# Minibinder variants against a Sphingopyxis lipoprotein-related protein

The target was a lipoprotein-related protein from Sphingopyxis, or possibly one domain of it.

Target sequence: MVRMLALGLSALALSACATTGEAENQQFTVSGSIAYRERIALPPTAQIEVRLDDVSLADAPSRTIARQAFGADGRQVPIDFLLRFDRRQIDPRHSYAVSARITGDDGKLMFITDTRNSVDFEGVSEVAMGTLNLVMVR

Starting binder sequence: SAAERRRRILEILVRLGRKSENHLEAARILAEQATDPAERRRLRDLARNPPPGASALIVRVLERALQ

This is the structural model for those sequences.
């Protein structure tokens, strides 16, 4: 049995780390949690999607700036989210809002945000939204 | 009641005017859950007489689901 030294794999990892660090300096973040008031447990396989949208145009589809999609993975509300995106995607004259949905085991919608969760980026690169309320849709 | 909850949420979605996939899907599902004919008629009336600034896309989703 020959002992092989895998020296070639180590060099590739170093290049990726340096590039990532510079890109994060131009990031905005929006953080918070999602919750609902209904007394129902999430299925372990429930799927969560949180979106930051440009909602400036009433008669056109909202433009999605950032989204995070993840499984509940056995967690129950409140469940944290973190959106990261390039600060150049934000126009200070535009209106932005966050929405969230929860999809159940059958692949159909269970919960949706029912309020305007407006986001203001005035002079800040990190926005904490607190808890977004969702309501059951079935 | 479930019918009153659906109506209230749908009125909020229509007034929000938002057209994200999350809100379009929610509007469709809520309209499809309304099985009582009187409830469906009231929701059709909402779609036919939407508040100012309502999204044409959300209204179209409601009309299709309530046929």
């Amino acid at each position: 049995m020959v002992r092989m030294l895998a020296l070639g794999l180590s060099a590739l990892a170093l290049s990726a780390c340096a590039t990532t660090g510079e890109a994060e300096n131009q990031q905005f973040t929006v953080s918070g949690s999602i919750a609902y008031r209904e007394r129902i447990a999430l299925p372990p396989t429930a799927q969560i999607e949180v979106r930051l949208d440009d909602v400036s145009l009433a008669d056109a589809p909202s433009r999605t700036i950032a989204r995070q999609a993840f499984g509940a993975d056995g967690r129950q509300v409140p469940i944290d989210f973190l959106l990261r995106f390039d600060r150049r995607q934000i126009d200070p004259r535009h209106s932005y809002a966050v929405s969230a949905r929860i999809t159940g085991d059958d692949g159909k919608l269970m919960f949706i945000t029912d309020t305007r969760n407006s986001v203001d980026f005035e002079g800040v690169s990190e926005v904490a939204m607190g808890t977004l309320n969702l309501v059951m849709v079935r | 009641s479930a019918a009153e909850r659906r109506r209230r949420i749908l009125e909020i979605l229509v007034r929000l005017g938002r057209k994200s996939e999350n809100h379009l899907e929610a509007a469709r599902i809520l309209a499809e859950q309304a099985t009582d004919p009187a409830e469906r008629r009231r929701l059709r009336d909402l779609a036919r007489n939407p508040p100012p600034g309502a999204s044409a896309l959300i209204v179209r989703v409601l009309e299709r689901a309530l046929q």

Every effect reported here rests on a computed assessment of a predicted interface, so neither the structures nor the outcomes were measured.

Design 1. N22E, in helix 2 of the binder, was predicted to be tolerated, with no clear gain. Asn22 had hydrogen-bonded to the target's Ser99 and Arg101 while resting against Arg101 and Ile112. Glutamate kept the packing but exchanged those hydrogen bonds for a salt bridge with target Arg51, and the backbone of binder Leu16 gained a hydrogen bond to target Arg116. The gains and losses may have roughly cancelled. The starting binder remained the parent sequence.

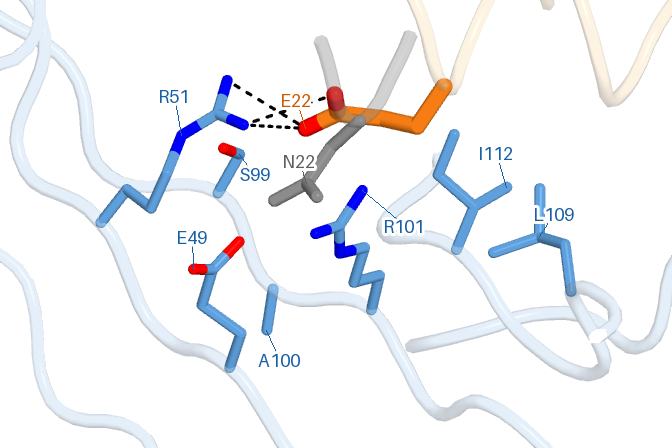
N22E, with the old side chain in gray, the new one in orange and target residues, including Arg51, Ser99, Arg101 and Ile112, in blue. Here and below, any dashes link polar atoms that lie close in one sampled model; a bond that most other predictions lack is treated as absent in the text.

Design 2. L30I, further along helix 2, was expected neither to help nor to hurt. Leu30 had lain against target Val137, and isoleucine reached both Val137 and Leu109. Binder Glu25 also met target Arg101, while binder Gln33 touched target Lys108 and hydrogen-bonded to the backbone of Leu109. These additions brought no evident benefit, and either isomer seemed adequate for this hydrophobic patch. Leu30 was retained.

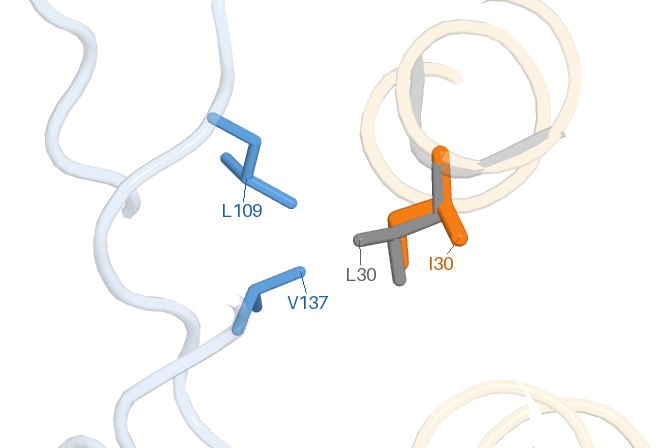
L30I beside target Leu109 and Val137, with the old binder laid onto the new pose.

Design 3. K19E, a charge reversal in the loop between helices 1 and 2, left predicted binding about where it was. Lysine had only grazed target Ser62, and glutamate made similarly faint contact with Val55 and Ser62, which may be why the charge mattered little. Elsewhere, the backbone of binder Glu21 hydrogen-bonded to Ser62, and binder Arg18 came near the like-charged target Arg116. The change was not kept.

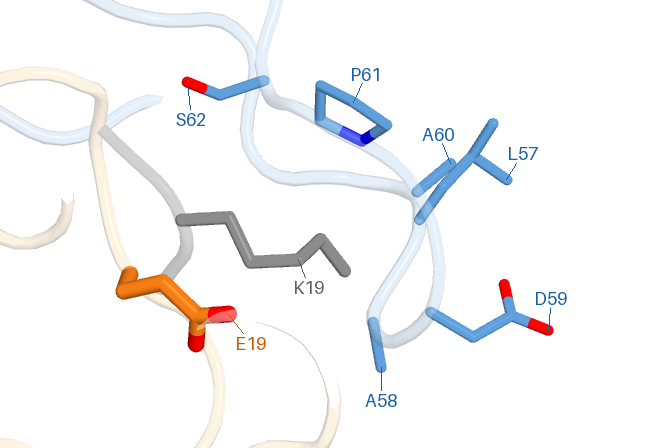
K19E beside the target stretch from Leu57 to Ser62.

Design 4. A26R, in helix 2, was predicted to be severely damaging. The methyl group of Ala26 had sat against target Ile112, whereas the arginine variant could not be placed on the target with confidence. A long, charged side chain probably could not fit where the helix lay so close to a hydrophobic surface. Alanine stayed in the parent sequence.

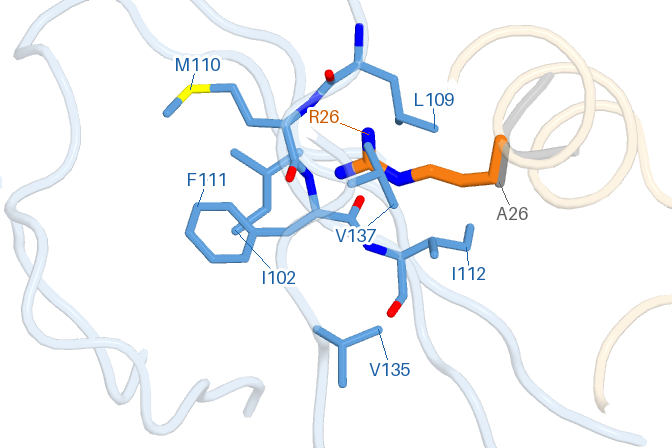
A26R laid onto the earlier design's pose, with target residues including Leu109, Ile112, Val135 and Val137.

Design 5. A54R, in a later loop of the binder, was predicted to be neutral. Ala54 had no consistent contact with the target, and even the much longer arginine only brushed Asp59. Helix 2 picked up some packing against target Arg101, Lys108 and Leu109, without apparent effect. Position 54 seemed too peripheral to contribute much, and the change was set aside.

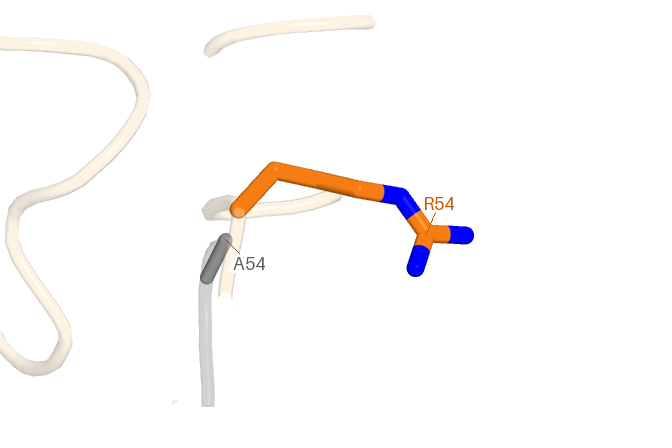
A54R, with no target residue close enough to be drawn.

Design 6. L30F was predicted to impair binding. Leucine had made contact with target Val137, but no reliable complex emerged with phenylalanine, so its contacts could not be read. Together with the tolerated isoleucine of design 2, this suggested that the site accepted a medium-sized aliphatic group more readily than a bulky, rigid ring. Leu30 again stayed.

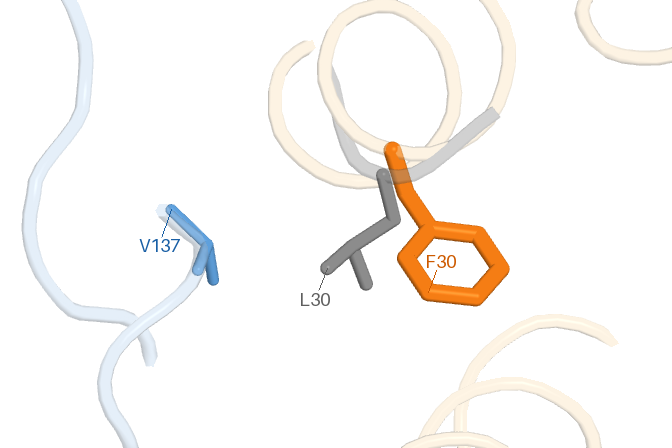
L30F laid onto the earlier design's pose, next to target Val137.

Design 7. N22V was expected to hurt binding badly. The amide of Asn22 had hydrogen-bonded to Ser99 and Arg101 on a target strand, and the valine variant had no dependable bound arrangement. Valine's side chain cannot form such bonds and, unlike glutamate, offers no salt bridge in exchange. The loss of a polar partner for this surface was a likely cause, and the change was dropped.

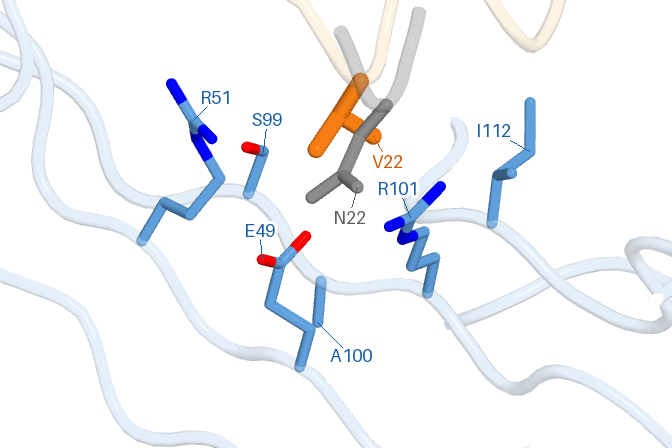
N22V with target residues including Glu49, Arg51, Ser99 and Arg101.

Design 8. H23L, at the next position in helix 2, was predicted to impair binding greatly. His23 had leaned on target Ile112, and with leucine the binder's placement became uncertain. Leucine might seem a natural partner for isoleucine, but hydrophobicity alone was apparently not enough. The flat ring of histidine, its capacity for hydrogen bonding, or both may have mattered. The parent sequence kept His23.

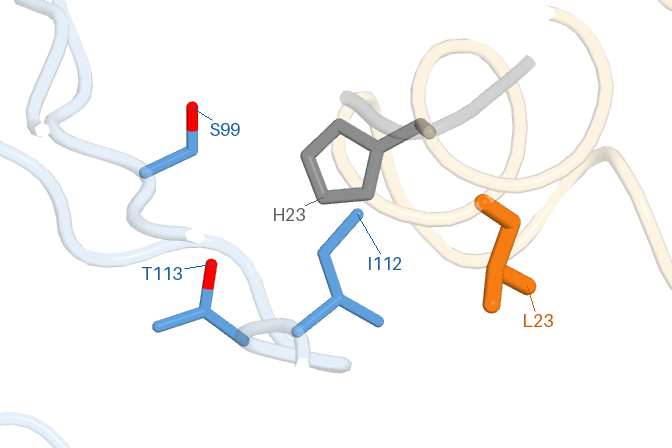
H23L with target Ser99, Ile112 and Thr113.

Design 9. N22D was predicted to improve binding by a large margin. In place of asparagine's hydrogen bonds to target Ser99 and Arg101, aspartate formed salt bridges with both Arg51 and Arg101, although it lost the Ile112 contact and lay near the like-charged Glu49. Binder Arg5 also gained a salt bridge with target Glu38, the Leu16 backbone bonded to target Arg116, and Lys19 met target Ala58. Since glutamate had been neutral here, charge alone was an unlikely explanation. The shorter side chain probably held its carboxylate where both arginines could reach it. This design became the parent sequence.

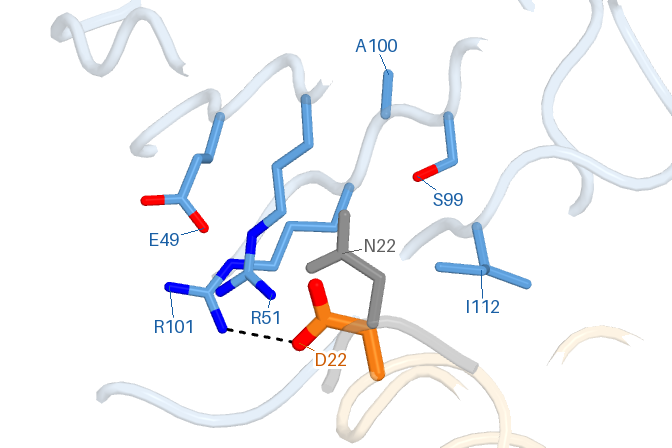
N22D with target residues including Glu49, Arg51, Ser99 and Arg101.

Design 10. I12N, in helix 1, was predicted to be advantageous. Ile12 had pressed a purely nonpolar side chain against Asp114 in a target loop. Asparagine preserved that contact and added a hydrogen bond, plausibly making it a better neighbor for an acidic residue. Nearby, binder Leu13 touched Asp114 and binder Ile9 settled against target Val135, while the backbone bond from Leu16 to target Arg116 disappeared. The change was carried forward alongside N22D.

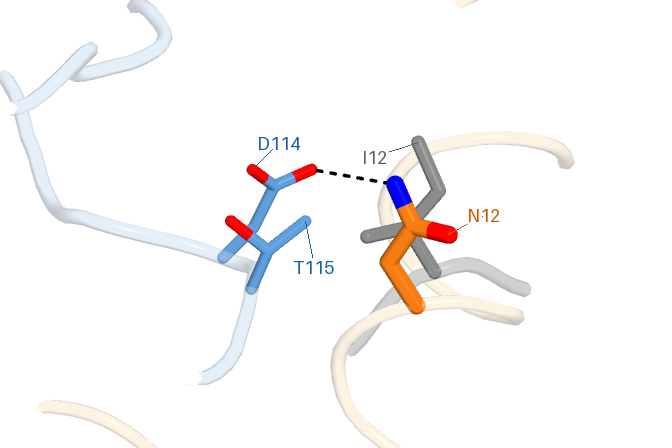
I12N beside target Asp114 and Thr115.

Design 11. S20D, in the loop just before helix 2, was expected to help. In the parent sequence Ser20 hydrogen-bonded to target Arg51, and aspartate turned that interaction into a salt bridge. Arg51 thus had acidic partners at binder positions 20 and 22. The added attraction presumably outweighed any repulsion from binder Arg18, which now also lay close to Arg51. S20D joined the parent sequence.

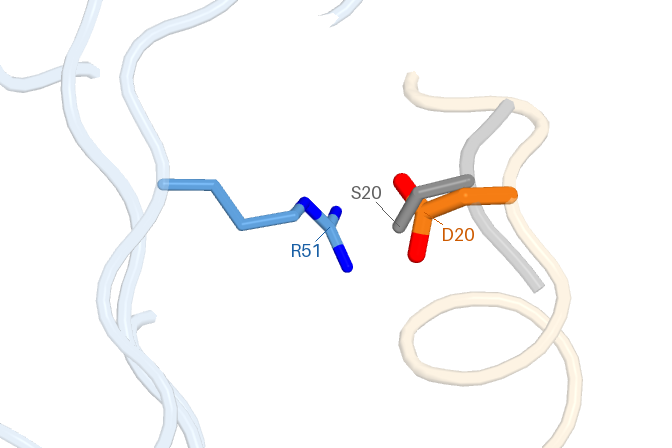
S20D beside target Arg51.

Design 12. K19Q made no appreciable difference to predicted binding. By this stage Lys19 hydrogen-bonded to the backbone of target Ala58 and lay along Asp59 and Ala60, whereas glutamine only skimmed the latter pair. Giving up these contacts at so little cost suggested that they contributed little, in keeping with the neutral K19E change. Lysine was retained.

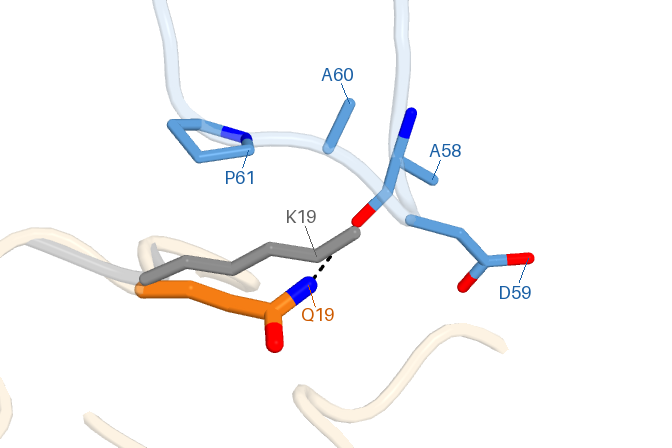
K19Q beside target Ala58, Asp59, Ala60 and Pro61.

Design 13. E25L, in helix 2, was predicted to be damaging. Glutamate and leucine both rested on target Leu109, so the local contact did not explain the result. Elsewhere, binder Asp20 came near the like-charged target Asp53, and binder Leu16 lost touch with target Asp114. A small shift of the binder, or the removal of negative charge from a helix facing target arginines, may have been responsible. Glu25 stayed.

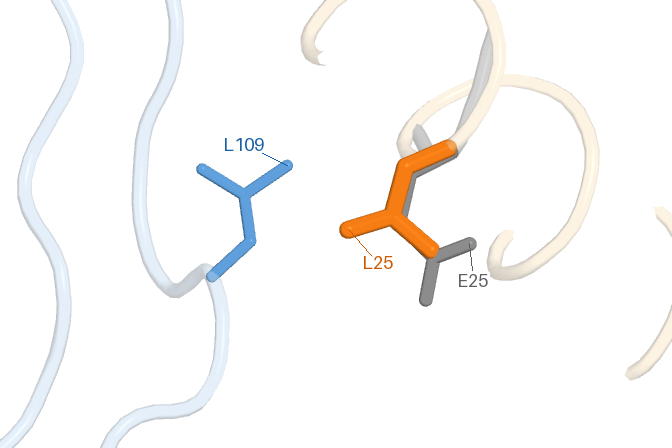
E25L beside target Leu109.

Design 14. L16Y, in helix 1, was expected to hurt. Leu16 had stretched across target Asp114, Thr115 and Arg116, while tyrosine contacted only Thr115 and Arg116. More distant contacts also went: binder Lys19 lost its bond to the target's Ala58 backbone, Glu25 left target Leu109, and Ile29 left target Val137. This pattern suggested that the larger ring altered how the whole binder sat. The change was not adopted.

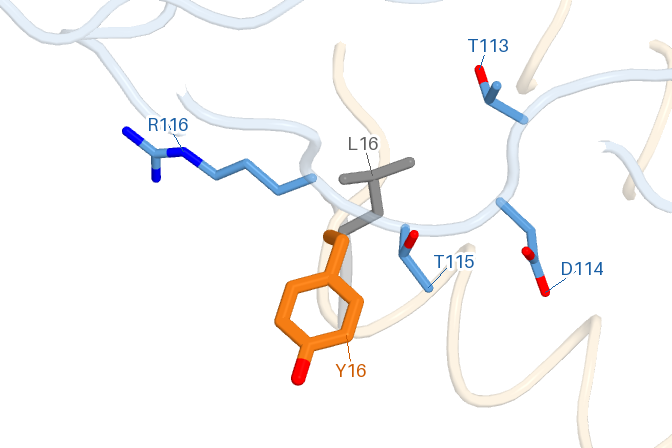
L16Y with the target stretch from Thr113 to Arg116.

Design 15. H23Y was predicted to be tolerated, on a level with the parent sequence. His23 lay against target Ile112 and hydrogen-bonded to the backbone of Thr113. Tyrosine did both, and added contact with Ser99 and further hydrogen bonding to Thr113. Binder Asp20 also bonded to target Ser62, though the extra contacts yielded no net gain. The contrast with leucine supported the idea that this position suited a ring able to hydrogen-bond. Histidine was kept.

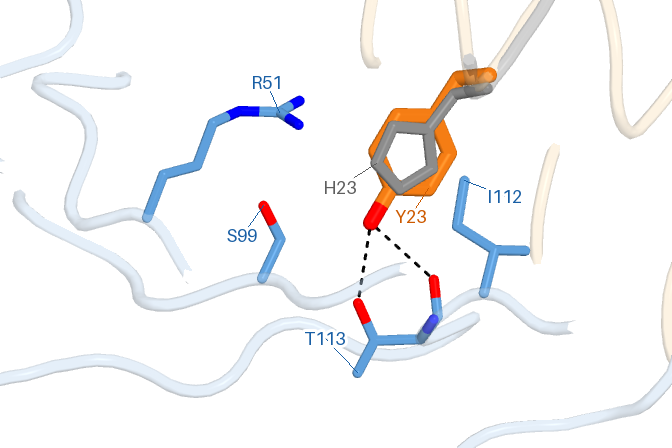
H23Y with target Arg51, Ser99, Ile112 and Thr113.

Design 16. I9V, in helix 1, was expected to have little effect. Valine is one carbon smaller than isoleucine but still reached target Val135, which apparently sufficed. Contacts between binder Lys19 and target Asp59, and between binder Glu25 and target Leu109, were lost without a clear penalty. The parent sequence was unchanged.

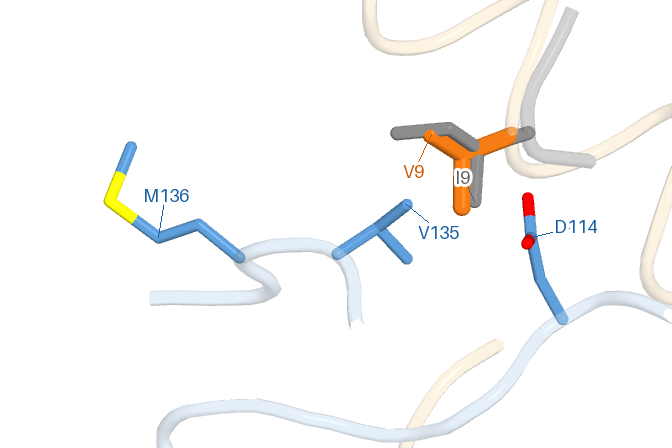
I9V with target Asp114, Val135 and Met136.

Design 17. R5K, near the start of helix 1, was predicted neither to improve nor to impair binding. Arg5 had formed a salt bridge with target Glu38 and had both touched Met136 and hydrogen-bonded to its backbone. Lysine retained only a glancing contact with Glu38. The contacts did not account for the even outcome, though these interactions may simply have been worth little, or the positive charge may have been enough. Arg5 remained.

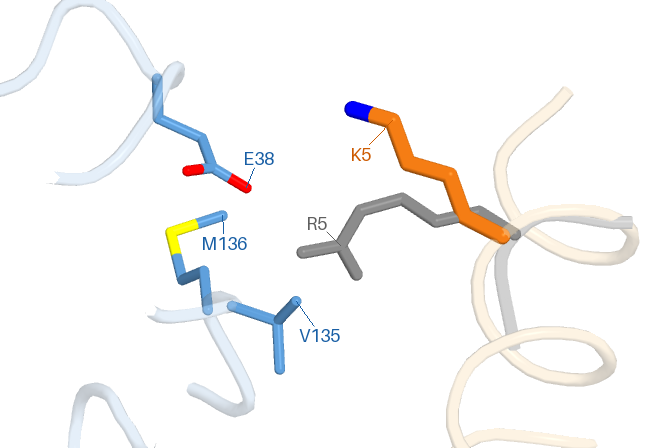
R5K with target Glu38, Val135 and Met136.

Design 18. R18L, in the loop after helix 1, was predicted to impair binding. Arg18 had made a salt bridge with target Asp53, a hydrogen bond to Ser62 and a nonpolar contact with Val55. Leucine preserved only the contact with Val55. It removed the like-charge pairing with target Arg51, but that relief seemingly did not make up for the lost polar interactions. The change was discarded.

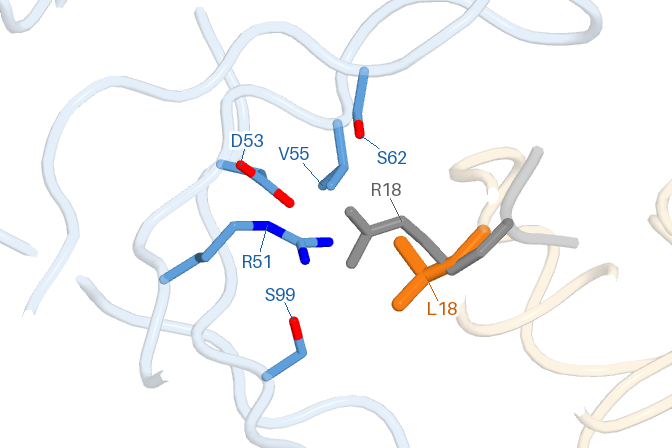
R18L with target residues including Arg51, Asp53, Val55 and Ser62.

Design 19. I9L was predicted to be tolerated, without advantage. Leucine sat against target Val135 as isoleucine had, and binder Lys19 lost its contact with target Asp59. With isoleucine, valine and leucine all faring alike, the exact shape of the aliphatic group appeared unimportant here. Ile9 was retained.

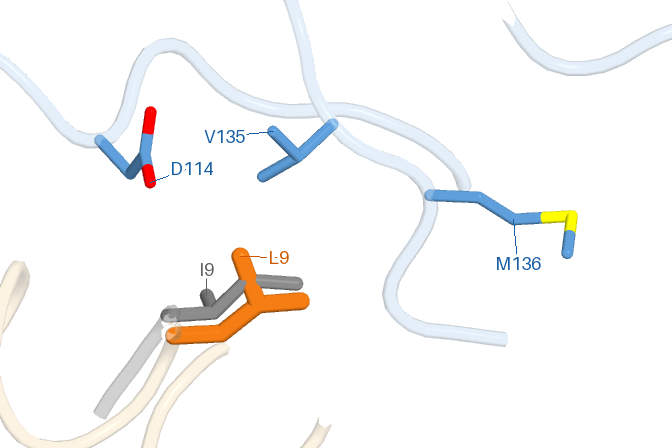
I9L with target Asp114, Val135 and Met136.

The best sequence overall was design 11, which combined I12N, S20D and N22D. It was predicted to bind far better than the starting binder, and its interface was modelled with confidence.

Final binder sequence: SAAERRRRILENLVRLGRKDEDHLEAARILAEQATDPAERRRLRDLARNPPPGASALIVRVLERALQ

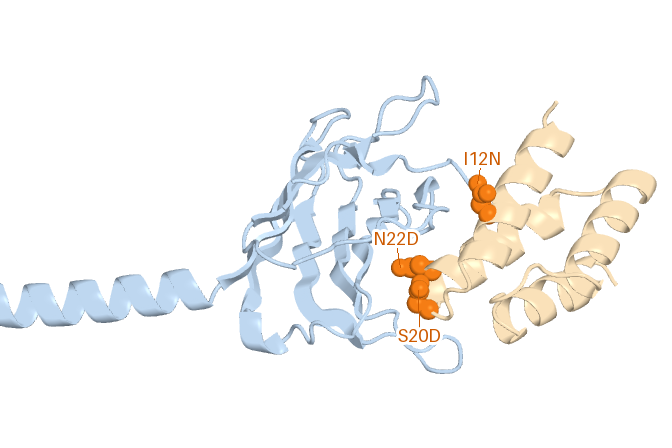
The whole final complex, with the target in pale blue, the binder in pale orange and the side chains changed by I12N, S20D and N22D as orange spheres.

Above all, the predictions favored a binder that matched the charged residues on the target's strands. Aspartate at binder position 22 paired with target Arg51 and Arg101, aspartate at 20 added to the hold on Arg51, and arginine at 18 engaged target Asp53 and Ser62. At position 12, facing target Asp114, a hydrogen-bonding asparagine was preferred to isoleucine. Around these polar contacts, the favored side chains were leucine at 16, histidine or tyrosine at 23, glutamate at 25, a small alanine at 26 against target Ile112, and leucine or isoleucine at 30 against target Val137. Positions 5, 9, 19 and 54 accepted the changes tried.

The predictions argued against extra bulk at the packing positions, as with tyrosine at 16, arginine at 26 and phenylalanine at 30. They also disfavored replacing the polar side chains at 18, 22, 23 and 25 with aliphatic ones, even where a hydrophobic target residue lay alongside.